How does a small protein hold on to a surface that is both oily and charged? The site on this target, a nucleotidase from the Patescibacteria group, mixes aromatic and aliphatic side chains with glutamates, lysines and arginines. A binder has to cover the nonpolar parts without burying charges that lack a partner.

Target sequence: MDNTANTKRVIGVDLDDVLSRTGDAMAQFHNATYGTKYKREEVKTFDLDAVWNCTPEEAKERVVEFMTTDFHHDAKVVFGAYDALKKLGEFYDIVIVTGRNESMRDSTITWLTKNFLGLYREVHFTGHFDVVESKRRKKSDVVKDIGMSLFIDDALHFATDVAGVGVPVLLFDTPWNQGMAPNGVTRVFSWEEILFRISKMEREGWTTATAQ

Starting binder, a 93-residue miniprotein: MSKDDKELTQEEVAELAEKFLSDDDDDDELDELFLELIAQIFRARAAGDEKLEKQLFDIVELRFEKMMKKSQDDDDDDDDDDRRRRRRRRRRR

Predicted starting complex, target first:
């Protein structure tokens, strides 16, 4: 057995709307359950209470409800994500960093096992939307503590925070993240583009200097 | 040696590159070729074959630039280039 120390770079990957087509699944769930009639493409904000025209407390409760339904259990994979992670995993360590609450761990791991078995090293739950503020972690803290070379997310707020600690970010284009990307954040439109940009970073350097 | 299980010869790489750079009407085949060339870049890098890695990267870079230009649907008019580029890419999936 080769006992060479693992020196693979770590790439951090968000879950919702980067690996899982959660926006589509949530729209289908909410339309069927609460009578709305919207599509993912019409969602212009990250705030679900605004999307659903309900209170913040109601939105959180509906997310918990969604996680128990077949809409979540059967959520589809983002186009190209499986093939991309399979190829990247040969050369990099893949770590998933999700804003989901720790209470959603079992359902999340079940979905990941179904769709991405063996394609990631570990999953971190930051609890960004946890009602208990002391249980929330910043994605940027996880990224920094692990020493990631790159982070991939669809939330402009999280991307901005991660770039602020000197880690380059690829921002996956979505209807709710159309603001201007700051230094260190690069907007991408597909997993194919992500793969190309990673190959470019291998040649040109995985710099943490984009926030300079 | 994991290098041997999926390794392509120099001739096979050249054939993939020629097919990849030609105009190709089959979008599904193009996507498969793009992914394969990307994987070969990573394999060449891991093997320390800097010359092959650069050759493959240059080919992929050219094709990626063609893909981005095609998805922009450039009308050659005074259209807003930022809005036009983003809009066309979404329409193509």
């Amino acid at each position: 057995m080769d006992n060479t120390a693992n020196t693979k770079r770590v790439i951090g990957v968000d879950l919702d709307d980067v690996l899982s087509r959660t926006g589509d699944a949530m729209a289908q769930f909410h339309n069927a359950t609460y009578g709305t009639k919207y599509k993912r493409e019409e969602v212009k904000t990250f705030d679900l209470d605004a999307v659903w025209n309900c209170t913040p407390e109601e939105a959180k409760e509906r997310v918990v409800e969604f996680m128990t339904t077949d809409f979540h259990h059967d959520a589809k994979v983002v186009f190209g994500a499986y093939d991309a992670l399979k190829k990247l995993g040969e050369f990099y360590d893949i770590v998933i960093v999700t804003g989901r609450n720790e209470s959603m761990r079992d359902s999340t791991i079940t979905w990941l096992t179904k769709n991405f078995l063996g394609l990631y090293r570990e999953v971190h739950f930051t609890g960004h939307f946890d009602v208990v503020e002391s249980k929330r972690r910043k994605k940027s803290d996880v990224v920094k503590d692990i020493g990631m070379s790159l982070f991939i997310d669809d939330a402009l707020h999280f991307a901005t925070d991660v770039a602020g600690v000197g880690v380059p970010v690829l921002l996956f284009d979505t209807p709710w993240n159309q603001g201007m990307a700051p230094n260190g954040v690069t907007r991408v439109f597909s997993w194919e583009e992500i793969l190309f940009r990673i190959s470019k970073m291998e040649r040109e350097g995985w710099t943490t200097a984009t926030a300079q | 040696m994991s290098k041997d299980d999926k390794e392509l010869t120099q001739e096979e790489v050249a054939e993939l590159a020629e097919k990849f750079l030609s105009d190709d009407d089959d979008d599904d085949e193009l996507d498969e070729l793009f992914l394969e060339l990307i994987a070969q870049i990573f394999r060449a890098r891991a093997a320390g074959d800097e010359k092959l890695e650069k050759q493959l990267f240059d080919i992929v870079e050219l094709r990626f630039e063609k893909m981005m230009k095609k998805s922009q649907d450039d009308d050659d008019d005074d259209d807003d280039d930022d809005r036009r580029r983003r809009r066309r890419r979404r329409r193509r999936r």

All structures and binding effects described here are computed predictions, and none is a laboratory measurement. The binder meets the site mainly through its third and fourth helices. Each design adds two substitutions to the working design, the best so far, and is compared with it.

## Design 1

Q: What happens with F42I and R89L?

A: Computed binding goes down sharply. Binder Phe42 originally nestles among target Leu88, Phe91, Tyr92, Ile198 and Ser199, while binder Arg89 touches target Phe189 and pairs with Glu193. The variant cannot be placed reliably. Isoleucine probably underfills the aromatic pocket, though the substitutions are not tested separately.

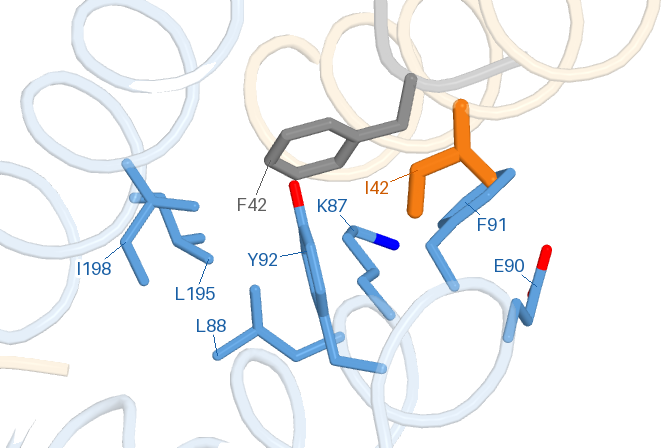
F42I overlaid on the earlier pose near target Leu88, Phe91 and Tyr92, with the old side chain gray, the new orange and the target blue. The close-ups each come from a single predicted structure, whose polar contacts are dashed; some don't hold up in repeat predictions, and the text doesn't count them.

## Design 2

Q: How do E61D and R86N fare?

A: This is a poorer predicted binder. The shorter Asp61 still touches target Phe196, and position 86 makes no lasting contact either way. The binder moves, however, separating its Phe42, Phe57 and Arg89 from target Leu88, Ser199 and Glu193, respectively, which may explain the cost.

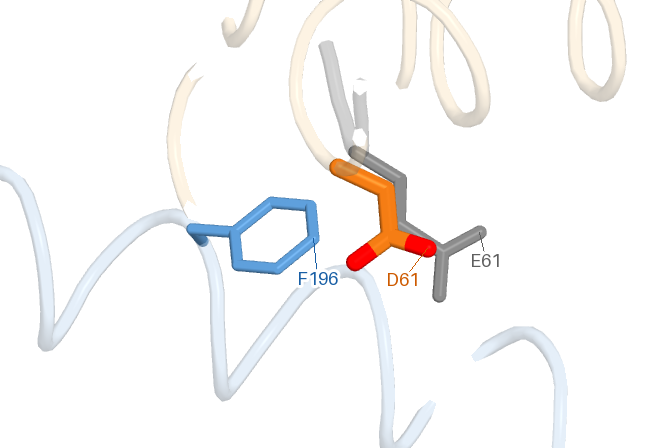
E61D beside target Phe196.

## Design 3

Q: What follows from F34L and E53Q?

A: They are expected to reduce affinity greatly. Binder Phe34 originally rests against target Glu192, and binder Glu53 forms a salt bridge with target Arg203. One substitution removes a ring and the other a charge, but without a dependable model of the complex, the cause stays open.

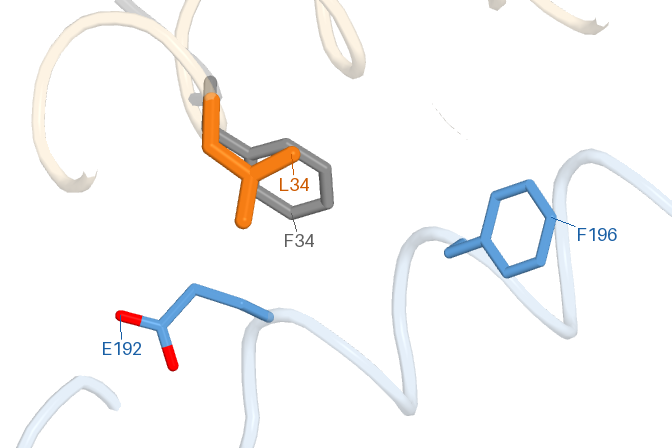
F34L with target Glu192 and Phe196.

## Design 4

Q: What do V13I and L21A do?

A: Computed binding is essentially unchanged, and the working design stays. Both positions lie in the binder's second helix, without persistent target contacts. As the binder resettles, its Leu35 reaches target Glu192, and its Arg89 loses the salt bridge to Glu193, which suggests that bridge is dispensable.

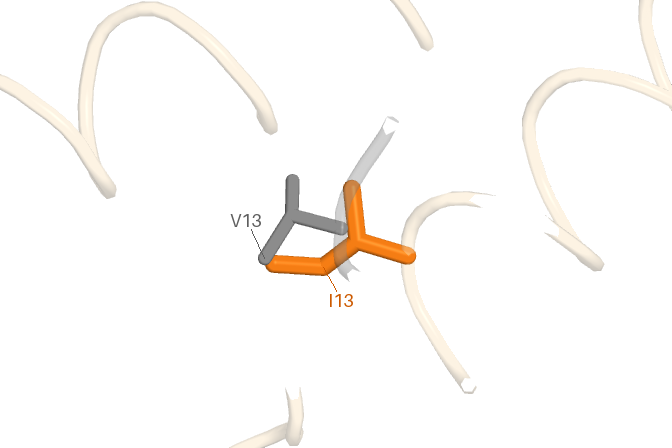
V13I with the old binder overlaid on the new pose and no target residue close enough to draw.

## Design 5

Q: How does the binder respond to R43M and R45Y?

A: Predicted binding falls steeply, and no trustworthy pose emerges. Binder Arg43 originally pairs with target Glu90 and lies against Phe91. Binder Arg45 engages target Glu202 through both a salt bridge and a backbone hydrogen bond. Neutral replacements cannot supply either charge pair, a plausible reason for the loss.

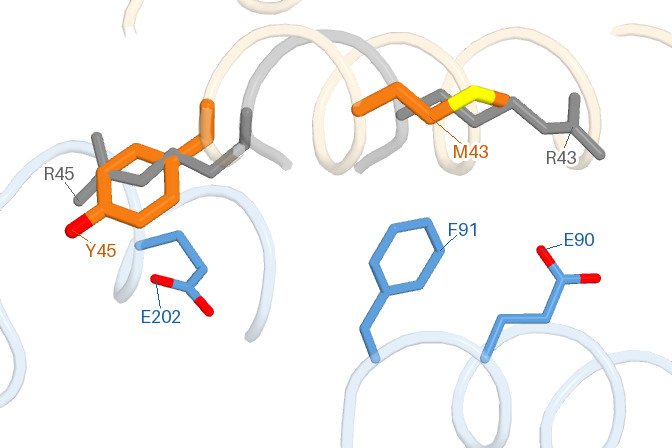
R43M and R45Y with target Glu90, Phe91 and Glu202.

## Design 6

Q: What comes of I38L and R90N?

A: Computed binding goes down. Binder Ile38 touches target Leu195, whereas Leu38 also reaches Glu192 and Phe196. Binder position 90 loses a glancing contact with target Asp173. The binder shifts, gaining contacts through its Leu35 and Arg93 but losing the Arg89 salt bridge. More contacts need not mean a better fit.

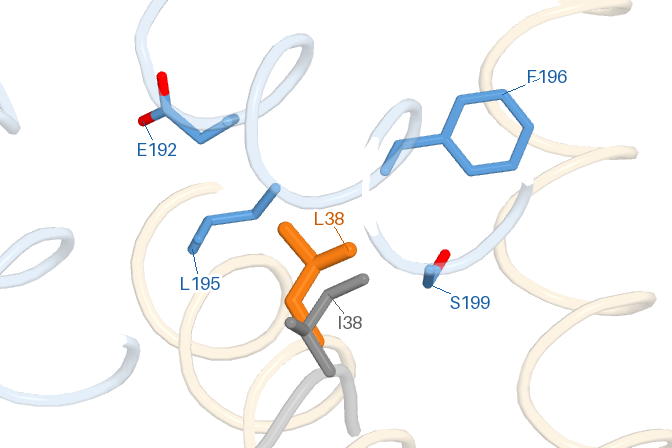
I38L among target Glu192, Leu195, Phe196 and Ser199.

## Design 7

Q: What is the effect of F57L and R90Y?

A: The result is a far poorer predicted binder, with no reliable placement. Binder Phe57 originally spans target Phe196, Ser199, Lys200 and Arg203, while binder Arg90 only grazes Asp173. Losing the broad ring is the likelier cause, since it can cover both an aromatic neighbor and the carbon stems of basic residues.

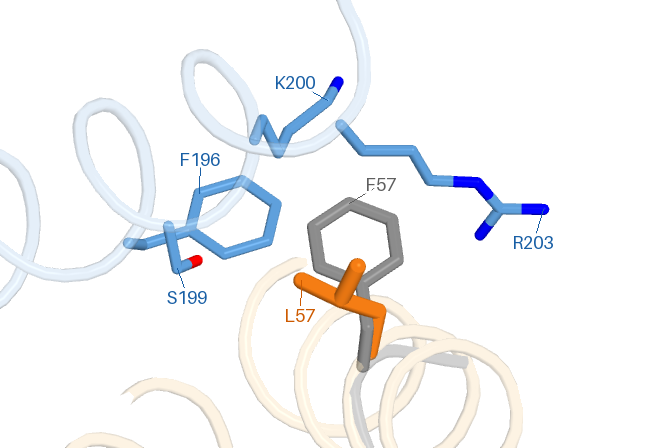
F57L facing target Phe196, Ser199, Lys200 and Arg203.

## Design 8

Q: What about K6R and R45K?

A: Expected affinity holds about level, so neither is kept. Binder position 6 stays out of the interface. Lys45 retains the hydrogen bond to the backbone of target Glu202, although arginine's salt bridge and side-chain contact disappear, as does the Arg89 bridge. A basic hydrogen-bond donor may be enough at 45.

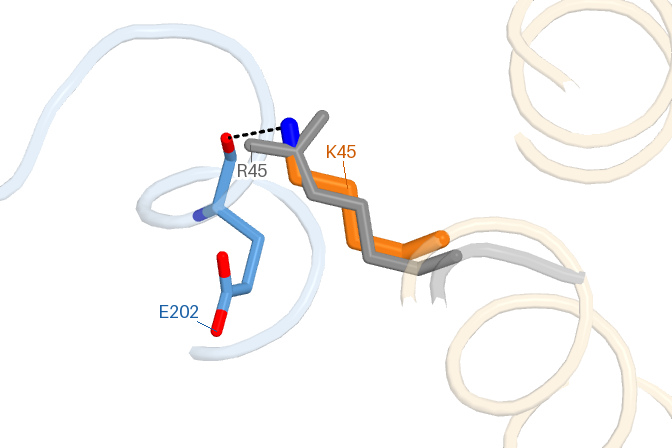
R45K beside target Glu202.

## Design 9

Q: Where do E53W and K54D lead?

A: Together they are expected to reduce affinity. Binder Trp53 trades a salt bridge with target Arg203 for contact with Glu202 and Arg203. Binder Asp54 replaces a like-charge encounter with Arg203 by a salt bridge, while the Arg89 bridge lapses. These exchanges look reasonable, and the contacts do not explain the decline.

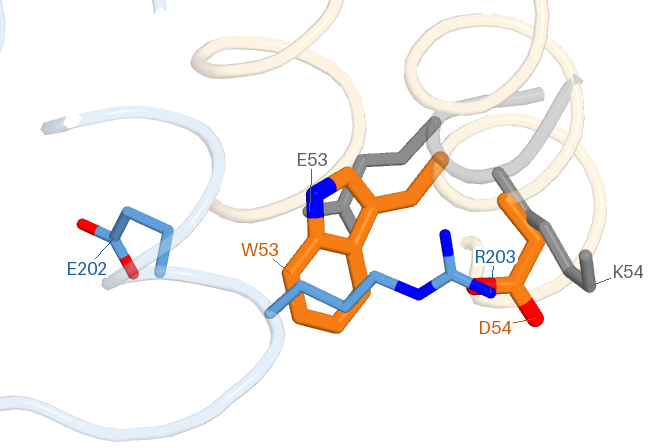
E53W and K54D near target Glu202 and Arg203.

## Design 10

Q: How do E53M and R91P compare?

A: Computed binding goes up, and this becomes the working design. Binder Met53 lies against target Arg203 in place of the glutamate's salt bridge, and its flexible nonpolar chain may suit the arginine's stem. Binder position 91, in the tail, has no stable contact either way. The binder also moves and gives up the Arg89 bridge, so methionine cannot take sole credit.

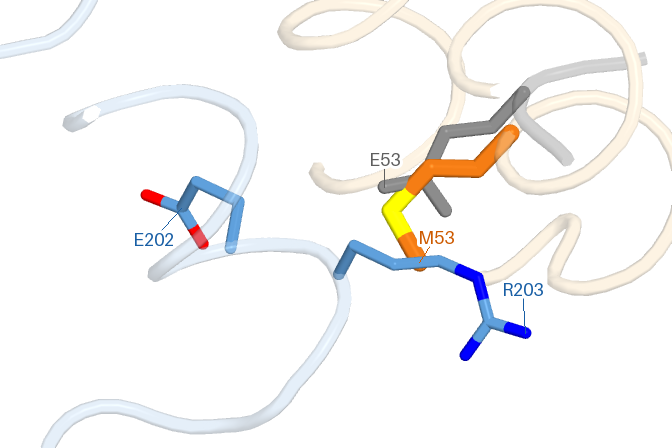
E53M near target Glu202 and Arg203.

## Design 11

Q: What do E29R and R43V bring?

A: Computed binding drops a long way. Binder position 29 remains clear of the target. In a shifted pose, Val43 still touches target Phe91 but cannot pair with Glu90, suggesting that nonpolar contact alone is insufficient here.

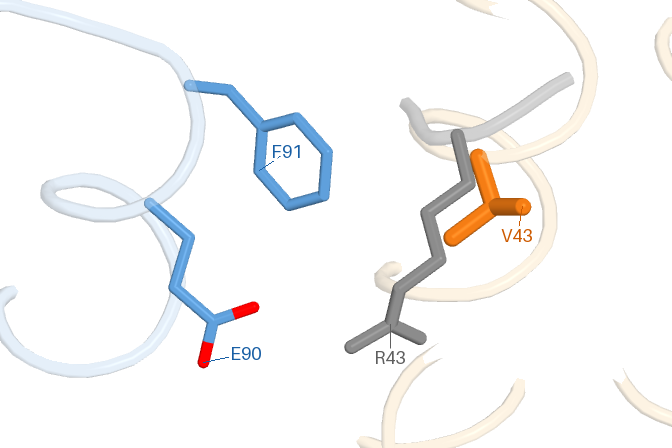
R43V with target Glu90 and Phe91.

## Design 12

Q: And with E29A and R43P?

A: This is a much poorer predicted binder. Position 29 again makes no lasting contact, while Pro43 loses both target Glu90 and Phe91, and the binder docks differently. Proline lacks a backbone amide hydrogen, so it may also disturb the third helix.

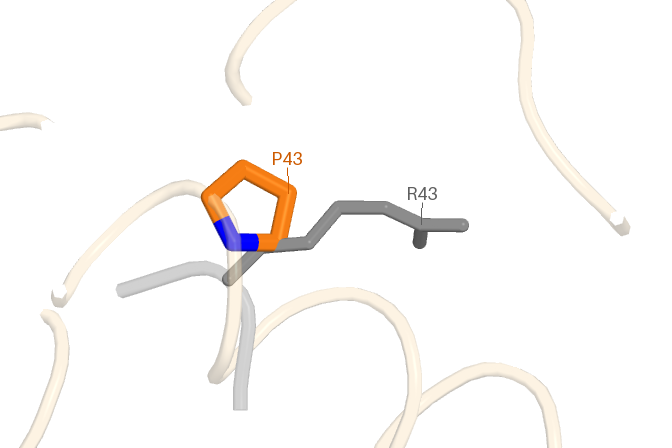
R43P with the old binder overlaid on the new pose and no target residue within drawing range.

## Design 13

Q: What results from R45I and R87Y?

A: A large reduction in affinity is expected, and the binder's position becomes uncertain. In the working design, its Arg45 touches target Glu202 and its Arg87 touches Phe189. Either substitution could matter, but the outcome fits a preference for positive charge at 45, where lysine is tolerated.

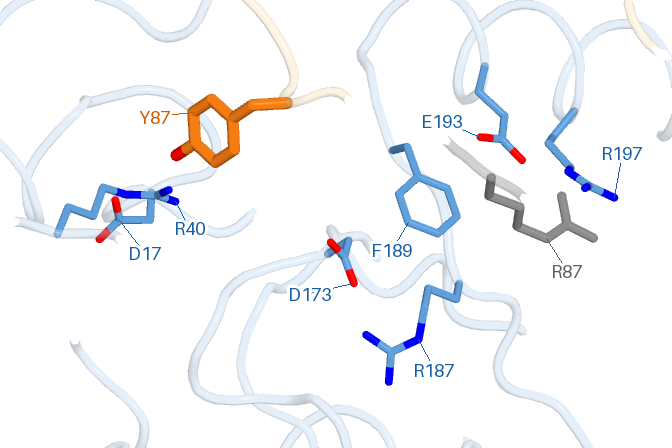
R87Y overlaid on the earlier pose, with nearby target residues including Phe189, Glu193 and Arg197.

## Design 14

Q: How does I38L fare alongside R88T?

A: Computed binding goes down. Leu38 keeps isoleucine's contact with target Leu195, position 88 has no regular partner, and a shift brings binder Val60 against target Phe196. No lost contact explains the result, but both designs containing I38L decline, hinting that isoleucine's shape fits better.

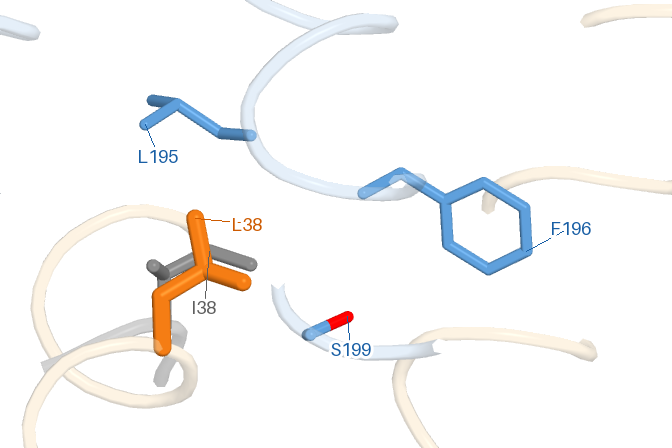
I38L near target Leu195, Phe196 and Ser199.

## Design 15

Q: What changes with L35V and I41V?

A: The pair is expected to enhance affinity and joins the working design. Binder Val35 keeps target Lys87 and exchanges Asp83 for the nonpolar Leu195, while Val41 keeps target Ser199. Binder Ala46 gains contact with Phe91 and Val60 with Phe196, though Phe34 leaves Leu195. Smaller side chains may let the helix seat better.

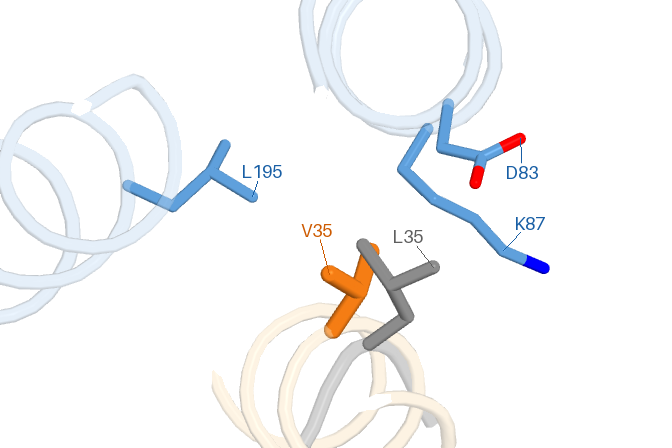
L35V with target Asp83, Lys87 and Leu195.

## Design 16

Q: What do F34L and A46S yield?

A: They yield a poorer predicted binder. In a shifted pose, Leu34 loses the ring's faint contact with target Glu192. Ser46 still meets target Phe91, but its polar hydroxyl may suit that ring less than alanine does. Both designs containing F34L decline, so it too is suspect.

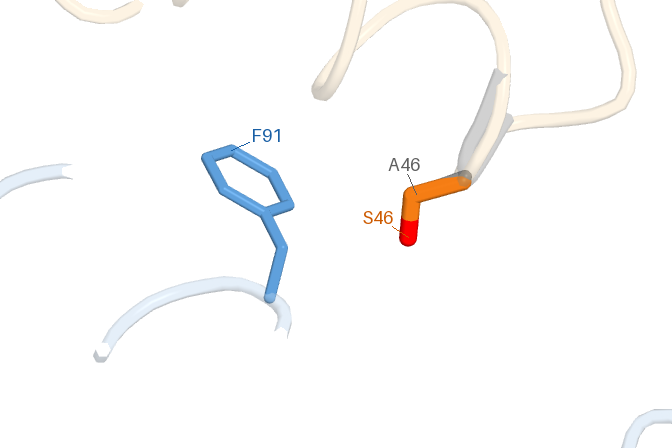
A46S beside target Phe91.

## Design 17

Q: What is the outcome of K54A and R88F?

A: Computed binding hardly moves, and the working design stands. Binder Ala54 still touches target Arg203, without the like-charge pairing. Binder position 88 switches from target Phe189 to Glu192, and binder Arg87 reaches Phe79. Removing an apparent repulsion brings no net benefit in this combination.

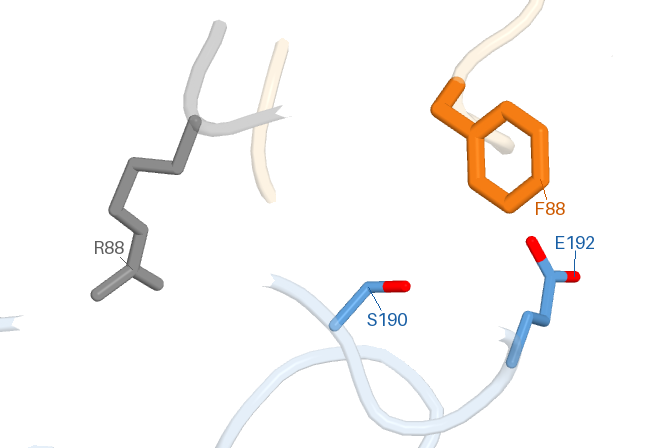
R88F near target Ser190 and Glu192, with the old binder overlaid on the new pose.

## Design 18

Q: How do L37S and L62A perform?

A: This is a better predicted binder, and both substitutions are kept. Neither position contacts the target consistently, before or after. The binder adjusts so that its Ile38 gains target Phe196 while its Met53 leaves Glu202. The benefit is presumably indirect, perhaps arising from how the helices settle together.

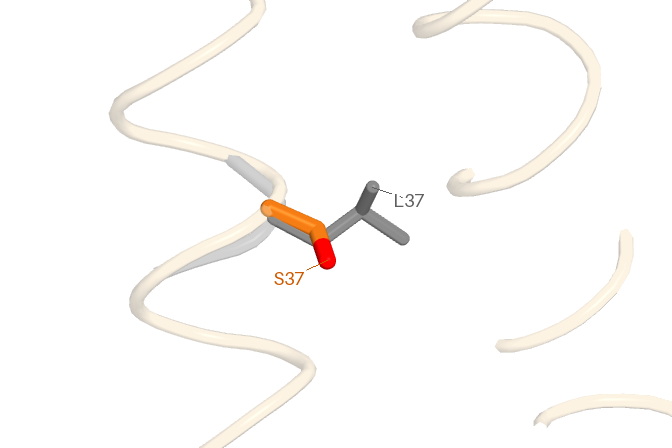
L37S, with no target residue near enough to show.

## What the target favors

Design 18 is the best overall. It carries L35V, L37S, I41V, E53M, L62A and R91P, and is a far better predicted binder than the start, with a confidently modelled interface.

Final sequence: MSKDDKELTQEEVAELAEKFLSDDDDDDELDELFVESIAQVFRARAAGDEKLMKQLFDIVEARFEKMMKKSQDDDDDDDDDDRRRRRRRRPRR

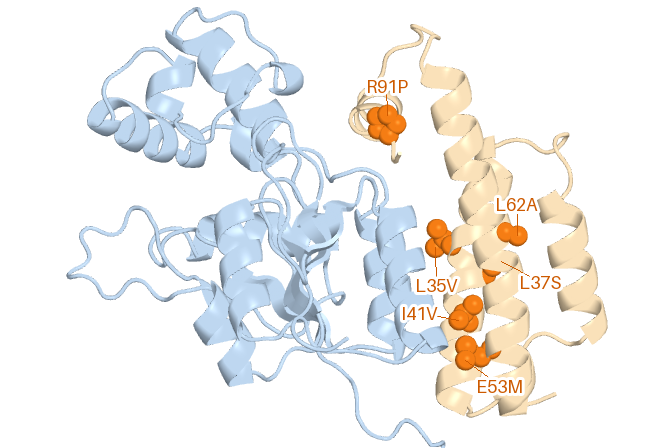
The final complex, with the target pale blue, the binder pale orange and side chains that differ from the start as orange spheres.

The predictions favor an aromatic core: binder Phe42 among target Leu88, Phe91, Tyr92 and Ile198, and binder Phe57 across target Phe196 through Arg203. Binder Val60 and Phe64 help cover target Phe196, and Phe34 appears worth keeping beside Glu192. Compact nonpolar residues suit the surrounding binder positions, with valine at 35 and 41, isoleucine at 38 and alanine at 46.

At the edges, the predictions favor binder Arg43 opposite target Glu90, arginine or lysine at 45 near target Glu202, and methionine at 53 against target Arg203. The tail's contacts vary and seem less important.

Because substitutions come in pairs, individual preferences remain inferences. Still, the models argue against shrinking the core rings, placing leucine at 38, or removing the positive charge at 43 or 45.